# Reading an antibody interface with a PadR family regulator

The target is a PadR family transcriptional regulator, or possibly one domain of it: MDTTQLLKGVLDLAVLAVLKDEDGYGYDILRRLRAAGLDEVGDASVYGTLRRLFQSGFLTTYVVPSEAGPHRKYYSLNAAGRDQLNRSAKVWREFASTMDTLLDDRGTAA

The starting binder is an antibody Fv: VH: QVQLVQSGAEVKKPGASVKVSCKAFGYTYTDYLMHWVRQAPGQGLEWVGWIDFDTGETNYAQKFQGRVTMTRDTSISTAYMELSRLRSDDTAVYYCARYFFDEVLEELNSYWGQGTMVTVSS VL: DIQMTQSPSSVSASVGDRVTIACRASQSISDDLNWYQQRPGKAPQLLIYAADTLASGVPSRFSGSGSGTDFTLTINSLQPEDFATYYCQQTFLSRETFGGGTKLEIK

Numbering runs sequentially along each chain and follows no antibody scheme. Binder residues are marked VH or VL, and residues without a chain mark belong to the target.

The site has several chemical faces. VH meets a helical patch around Tyr27, Arg31 and Arg34, and its third complementarity-determining region, CDR-H3, reaches Tyr47 and the strand residue Lys73. VL meets the helix bearing Thr4 and Lys8, and the stretch from Glu40 to Ser45, where a loop runs into another helix.

All structures and binding outcomes here come from evaluating computed models, and none is measured. Each candidate is compared with its parent, the best design up to that point.

## 1. VL S30D

If the VL S30D variant were made, would it lose grip on the target? No, its predicted grip stays about the same.

VL Ser30, in CDR-L1, has no consistent contact with the target. Aspartate rests against Lys8 and forms a salt bridge with it, and the backbone of VL Phe92 gains a hydrogen bond to Ser45. Meanwhile, VH Leu33 and VH Tyr99 lose their packing against Asp43, as does VH Glu106 against Phe54. Gains and losses may cancel, or the new charge pair may be worth little in competition with water. The starting design remains the parent.

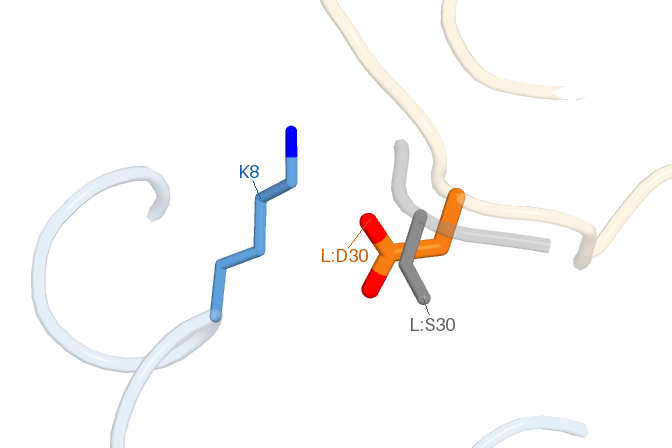
VL S30D beside Lys8, with the old side chain in gray, the new one in orange and the target residue in blue. Each close-up shows one of several predicted models, with close polar atoms joined by dashes; some don't hold up in repeat predictions, and the text doesn't count them.

## 2. VL S30G

Will VL S30G let the binder engage the target more strongly? No, it is predicted to engage about as strongly.

Glycine removes the side chain and only grazes Lys8. Since serine, aspartate and glycine rank alike, this position seems to contribute little. The parent keeps its serine.

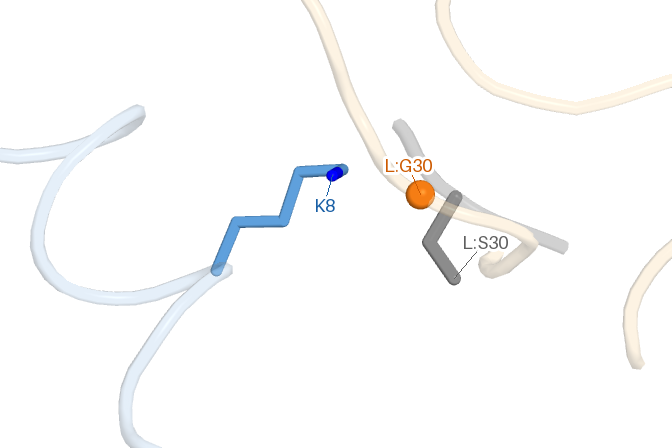
VL S30G with target Lys8.

## 3. VH D54E

How does the VH D54E candidate fare against the target compared with the parent? It fares about equally in the models.

VH Asp54, in CDR-H2, lies against Arg31 and forms a salt bridge with it. Glutamate, longer by a methylene group, keeps the bridge but gives up the packing. Either acid can apparently reach this flexible arginine, and the change is not carried forward.

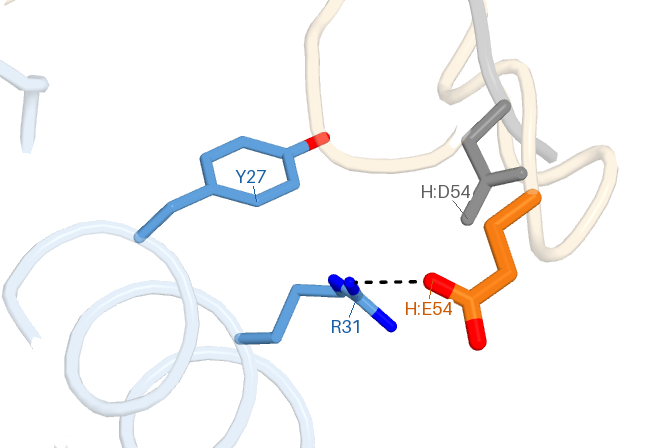
VH D54E with target Tyr27 and Arg31.

## 4. VH L33Y

Suppose VH L33Y is introduced: what happens to binding? Predicted binding decreases.

VH Leu33, in CDR-H1, sits against Asp43. With tyrosine, the model yields no reliable arrangement of the complex, so there are no new contacts to explain the result. Tyrosine adds both a rigid ring and a polar hydroxyl, and this candidate alone cannot separate their effects. The parent stands.

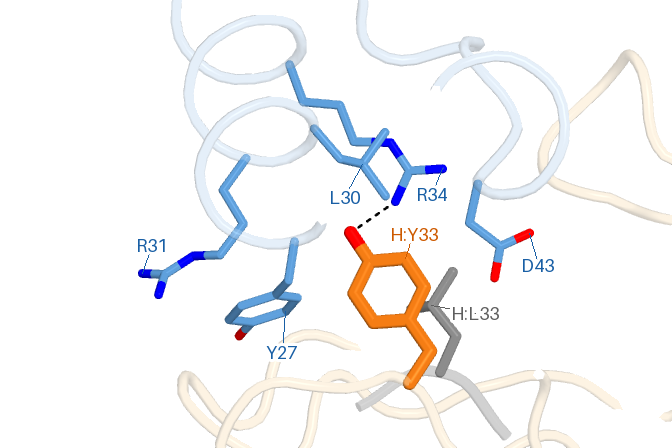
VH L33Y with target Tyr27, Leu30, Arg31, Arg34 and Asp43.

## 5. VH L33F

Would the VH L33F variant lose grip on the target? No, its modelled grip is about the same.

Phenylalanine retains leucine's contact with Asp43 and also reaches Leu30, while the salt bridge from VH Asp52 to Arg34 disappears. Added hydrophobic contact may offset that loss. Because a ring is tolerated here, tyrosine's difficulty probably involves its hydroxyl. Leucine stays in the parent.

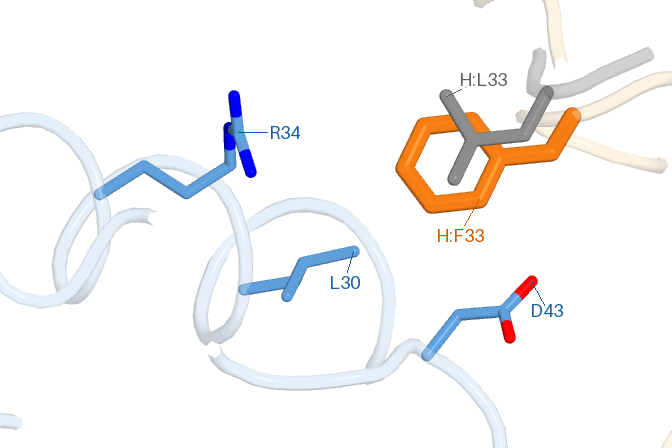
VH L33F with target Leu30, Arg34 and Asp43.

## 6. VL D32V

Will VL D32V let the binder engage the target more strongly? Yes, far more strongly, according to the prediction.

VL Asp32, in CDR-L1, touches Ser45 and hydrogen-bonds to it. Valine settles against Ala44 instead. Elsewhere, VH Glu103 gains packing against Tyr47, and the VL Phe92 backbone gains a hydrogen bond to Ser45. VH Leu33 and VH Tyr99 ease away from Asp43, and VH Glu106 from Phe54.

Most of these distant shifts also accompany VL S30D, which brings no benefit, so they are unlikely to explain the gain alone. A plausible reading is that valine suits the methyl group of Ala44, whereas aspartate must shed water to sit in a stretch that already holds the acidic Asp43. A hydrogen bond does not always repay the cost of burying a charge. This candidate becomes the parent.

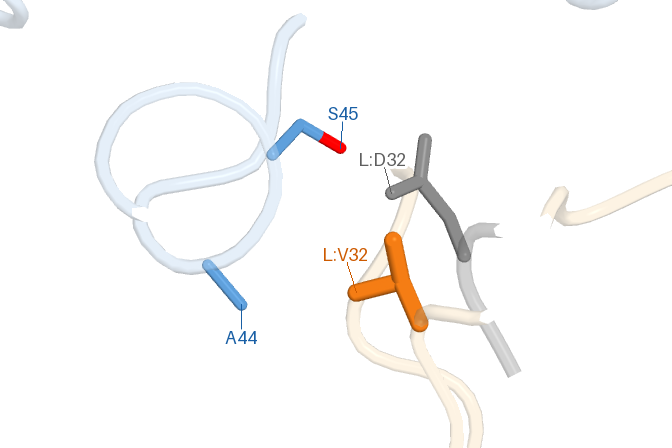
VL D32V with target Ala44 and Ser45.

## 7. VH F101Y

How does VH F101Y compare with the new parent? It is predicted to fare about equally.

VH Phe101, in CDR-H3, leans against Tyr47. Tyrosine preserves that contact and adds a hydrogen bond to Arg51. The shared ring probably does the useful work, while the hydroxyl may simply exchange a bond to water for a similar bond to the target. The change is not kept.

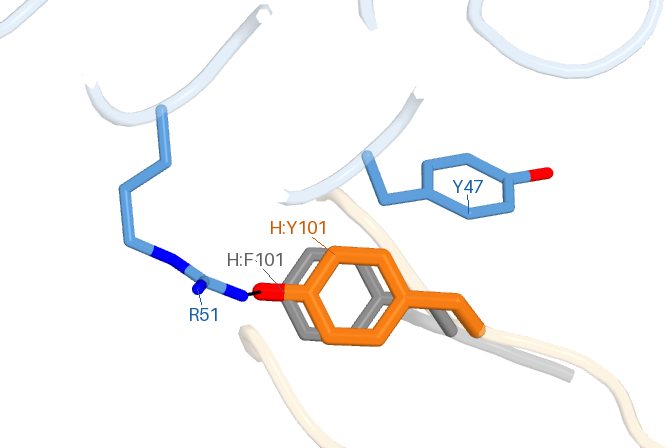
VH F101Y with target Tyr47 and Arg51.

## 8. VH D31G

What happens to binding if VH D31G is introduced? Computed binding stays about where it is.

In the current parent, VH Asp31 of CDR-H1 contacts Tyr27 and forms a salt bridge with Arg72. Glycine gives these up for glancing contact with Tyr27 and Arg31. The contacts do not explain why this costs so little, though aspartate's interactions may only just repay its loss of water. The parent is unchanged.

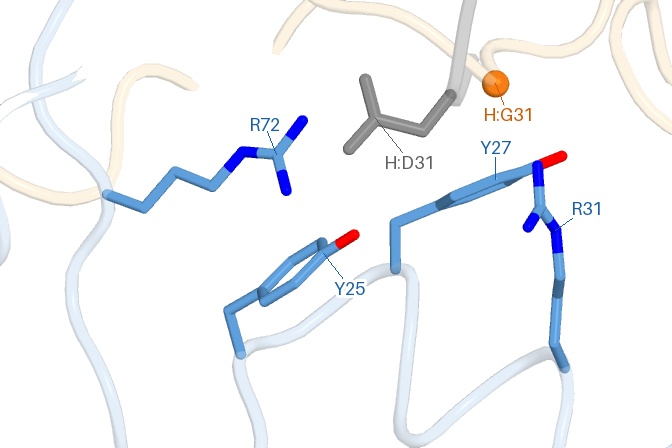
VH D31G with target Tyr25, Tyr27, Arg31 and Arg72.

## 9. VH D52I

If the VH D52I variant were made, would its grip loosen? Yes, it is expected to loosen.

VH Asp52, in CDR-H2, hydrogen-bonds to Tyr27 and pairs with the charge of Arg34. Isoleucine can do neither and only brushes those residues. VH Tyr29 gains contact with Arg72, and VL Ser94 gains a hydrogen bond to the Asp39 backbone, but these evidently fail to compensate. A hydrophobic replacement seems poorly suited to a spot where the acid has well-matched polar partners. The parent keeps aspartate.

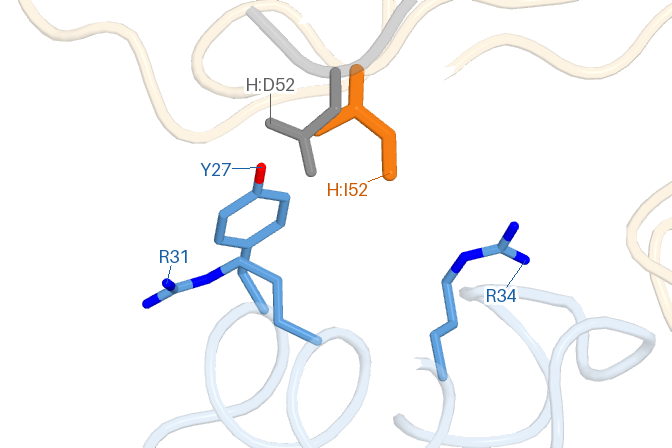
VH D52I with target Tyr27, Arg31 and Arg34.

## 10. VH V104Q

Will VH V104Q make the binder engage more strongly? No, less strongly in the prediction.

VH Val104, in CDR-H3, nestles against Val63 on a target strand. Glutamine loses that contact and scarcely reaches Lys73. VH Tyr27 picks up contact with Pro70, but VH Glu103 loses its packing against Tyr47. The likely problem is that a long, polar amide replaces a compact hydrophobic partner for Val63. The change is set aside.

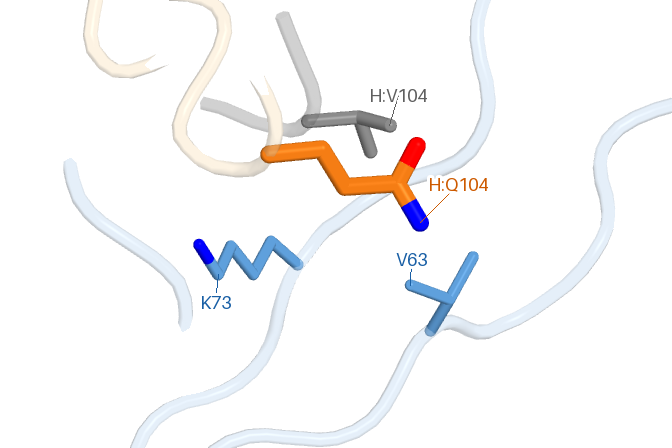
VH V104Q with target Val63 and Lys73.

## 11. VH E103D

How does the VH E103D candidate fare beside the parent? It fares worse in the models.

VH Glu103, in CDR-H3, lies against Tyr47, Lys73 and Tyr75, and its backbone hydrogen-bonds to Lys73. Aspartate exchanges all of this for a hydrogen bond to Tyr75. New packing of VH Val104 against Lys73 and VL Val32 against Ser45 does not rescue the candidate. The charge is unchanged, so glutamate's length appears to matter, and the parent retains it.

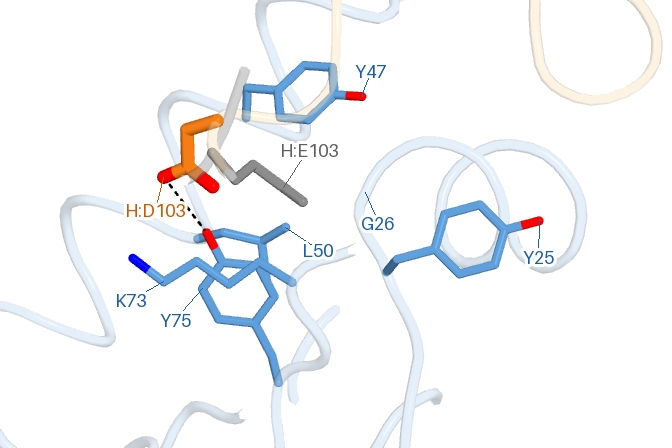
VH E103D with target Tyr25, Gly26, Tyr47, Leu50, Lys73 and Tyr75.

## 12. VH V104I

Suppose VH V104I goes in: what happens to binding? Predicted binding holds roughly steady.

Isoleucine meets Val63 as valine does, although VL Gln27 loses a hydrogen bond to Thr4 elsewhere. Together with the glutamine result, this suggests that the position favors a branched hydrophobic side chain and tolerates a little extra bulk. Valine remains in the parent.

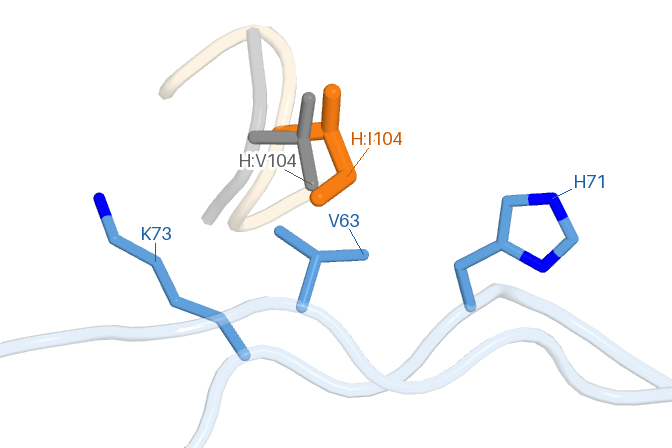
VH V104I with target Val63, His71 and Lys73.

## 13. VH L33Y

Would VH L33Y cost the binder grip now that the parent carries VL D32V? Yes, the modelled grip loosens again.

In this parent, VH Leu33 only skims Arg34 and Asp43. Tyrosine presses against Tyr27, Leu30 and Arg34 and hydrogen-bonds to Arg34, while VH Asp52 and VH Glu57 lose their salt bridges to that arginine. The hydroxyl may draw Arg34 away from better partners. That would fit the neutral result for phenylalanine, which in the earlier parent spares the VH Glu57 bridge. The change is dropped.

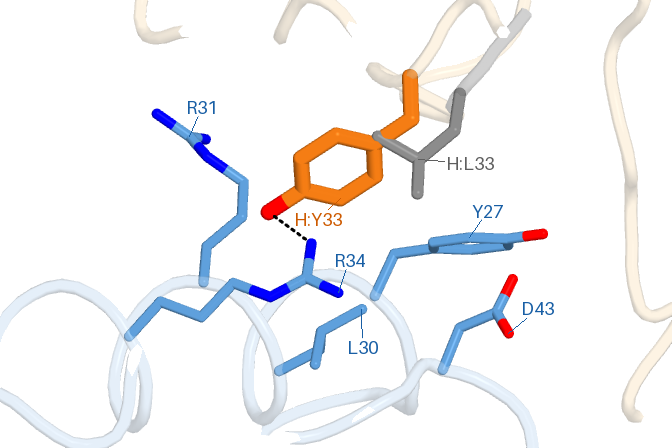
VH L33Y with target Tyr27, Leu30, Arg31, Arg34 and Asp43.

## 14. VH D31E

Will VH D31E let the binder engage the target more strongly? Yes, it is predicted to engage more strongly.

Glutamate keeps aspartate's contact with Tyr27 and its salt bridge with Arg72. It also reaches Tyr25, packing against it and forming a hydrogen bond. Aspartate does no better than glycine here, so the gain probably comes from added reach more than from charge alone. This candidate, which also carries VL D32V, becomes the parent.

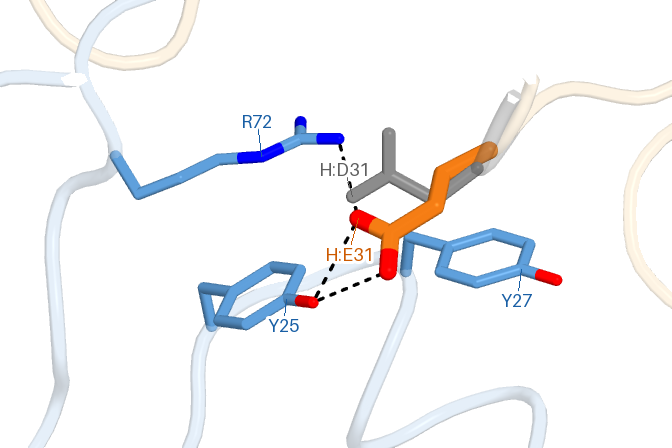
VH D31E with target Tyr25, Tyr27 and Arg72.

## 15. VH F100S

How does VH F100S fare compared with this parent? It is predicted to fare far worse.

VH Phe100, in CDR-H3, rests against Pro70 in a target loop, and aromatic rings generally pair well with proline. The serine variant gives no trustworthy model of the complex, so its contacts cannot be read. Removing the ring may cost both that packing and support for the shape of CDR-H3. Phenylalanine stays.

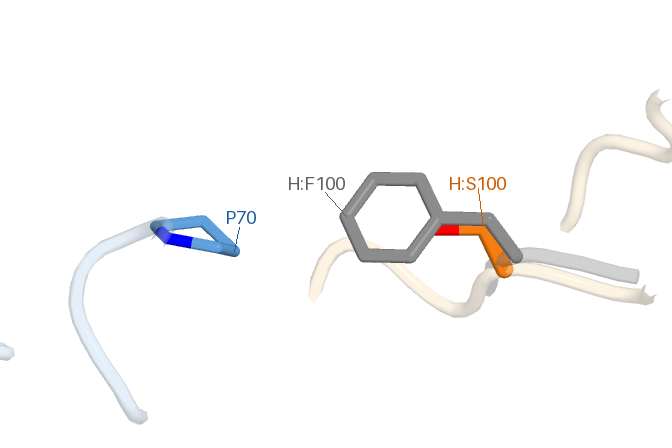
VH F100S with target Pro70.

## The best design and what the target favors

The best design in the series is VL D32V + VH D31E, which ranks far above the start and has a confidently predicted interface: VH: QVQLVQSGAEVKKPGASVKVSCKAFGYTYTEYLMHWVRQAPGQGLEWVGWIDFDTGETNYAQKFQGRVTMTRDTSISTAYMELSRLRSDDTAVYYCARYFFDEVLEELNSYWGQGTMVTVSS VL: DIQMTQSPSSVSASVGDRVTIACRASQSISDVLNWYQQRPGKAPQLLIYAADTLASGVPSRFSGSGSGTDFTLTINSLQPEDFATYYCQQTFLSRETFGGGTKLEIK

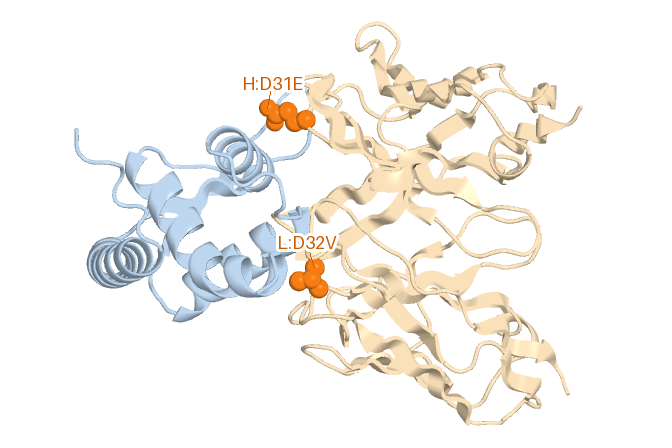
The whole final complex, with the target in pale blue, the binder in pale orange and the side chains of VL D32V + VH D31E as orange spheres.

The predictions favor acids in VH where the target offers basic residues beside tyrosines. VH Glu31 spans Tyr25, Tyr27 and Arg72, while VH Asp52 bonds to Tyr27 and shares Arg34 with VH Glu57. VH Glu103 reaches Tyr47, Lys73 and the Gly26 backbone. Length matters, with glutamate preferred over aspartate at VH positions 31 and 103.

Nonpolar spots favor nonpolar partners: valine at VL position 32 against Ala44, valine or isoleucine at VH position 104 against Val63, VH Phe100 against Pro70, and an aromatic ring at VH position 101 against Tyr47. VH Tyr29, VH Trp50, VH Glu106, VL Gln27, VL Phe92 and VL Ser94 complete the modelled interface, though no candidate tests them.

The models disfavor aspartate at VL position 32, isoleucine at VH position 52, serine at VH position 100, glutamine at VH position 104 and tyrosine at VH position 33. They reward side chains whose length and polarity match their patch of the target and that leave the charge pairs around Arg34 intact.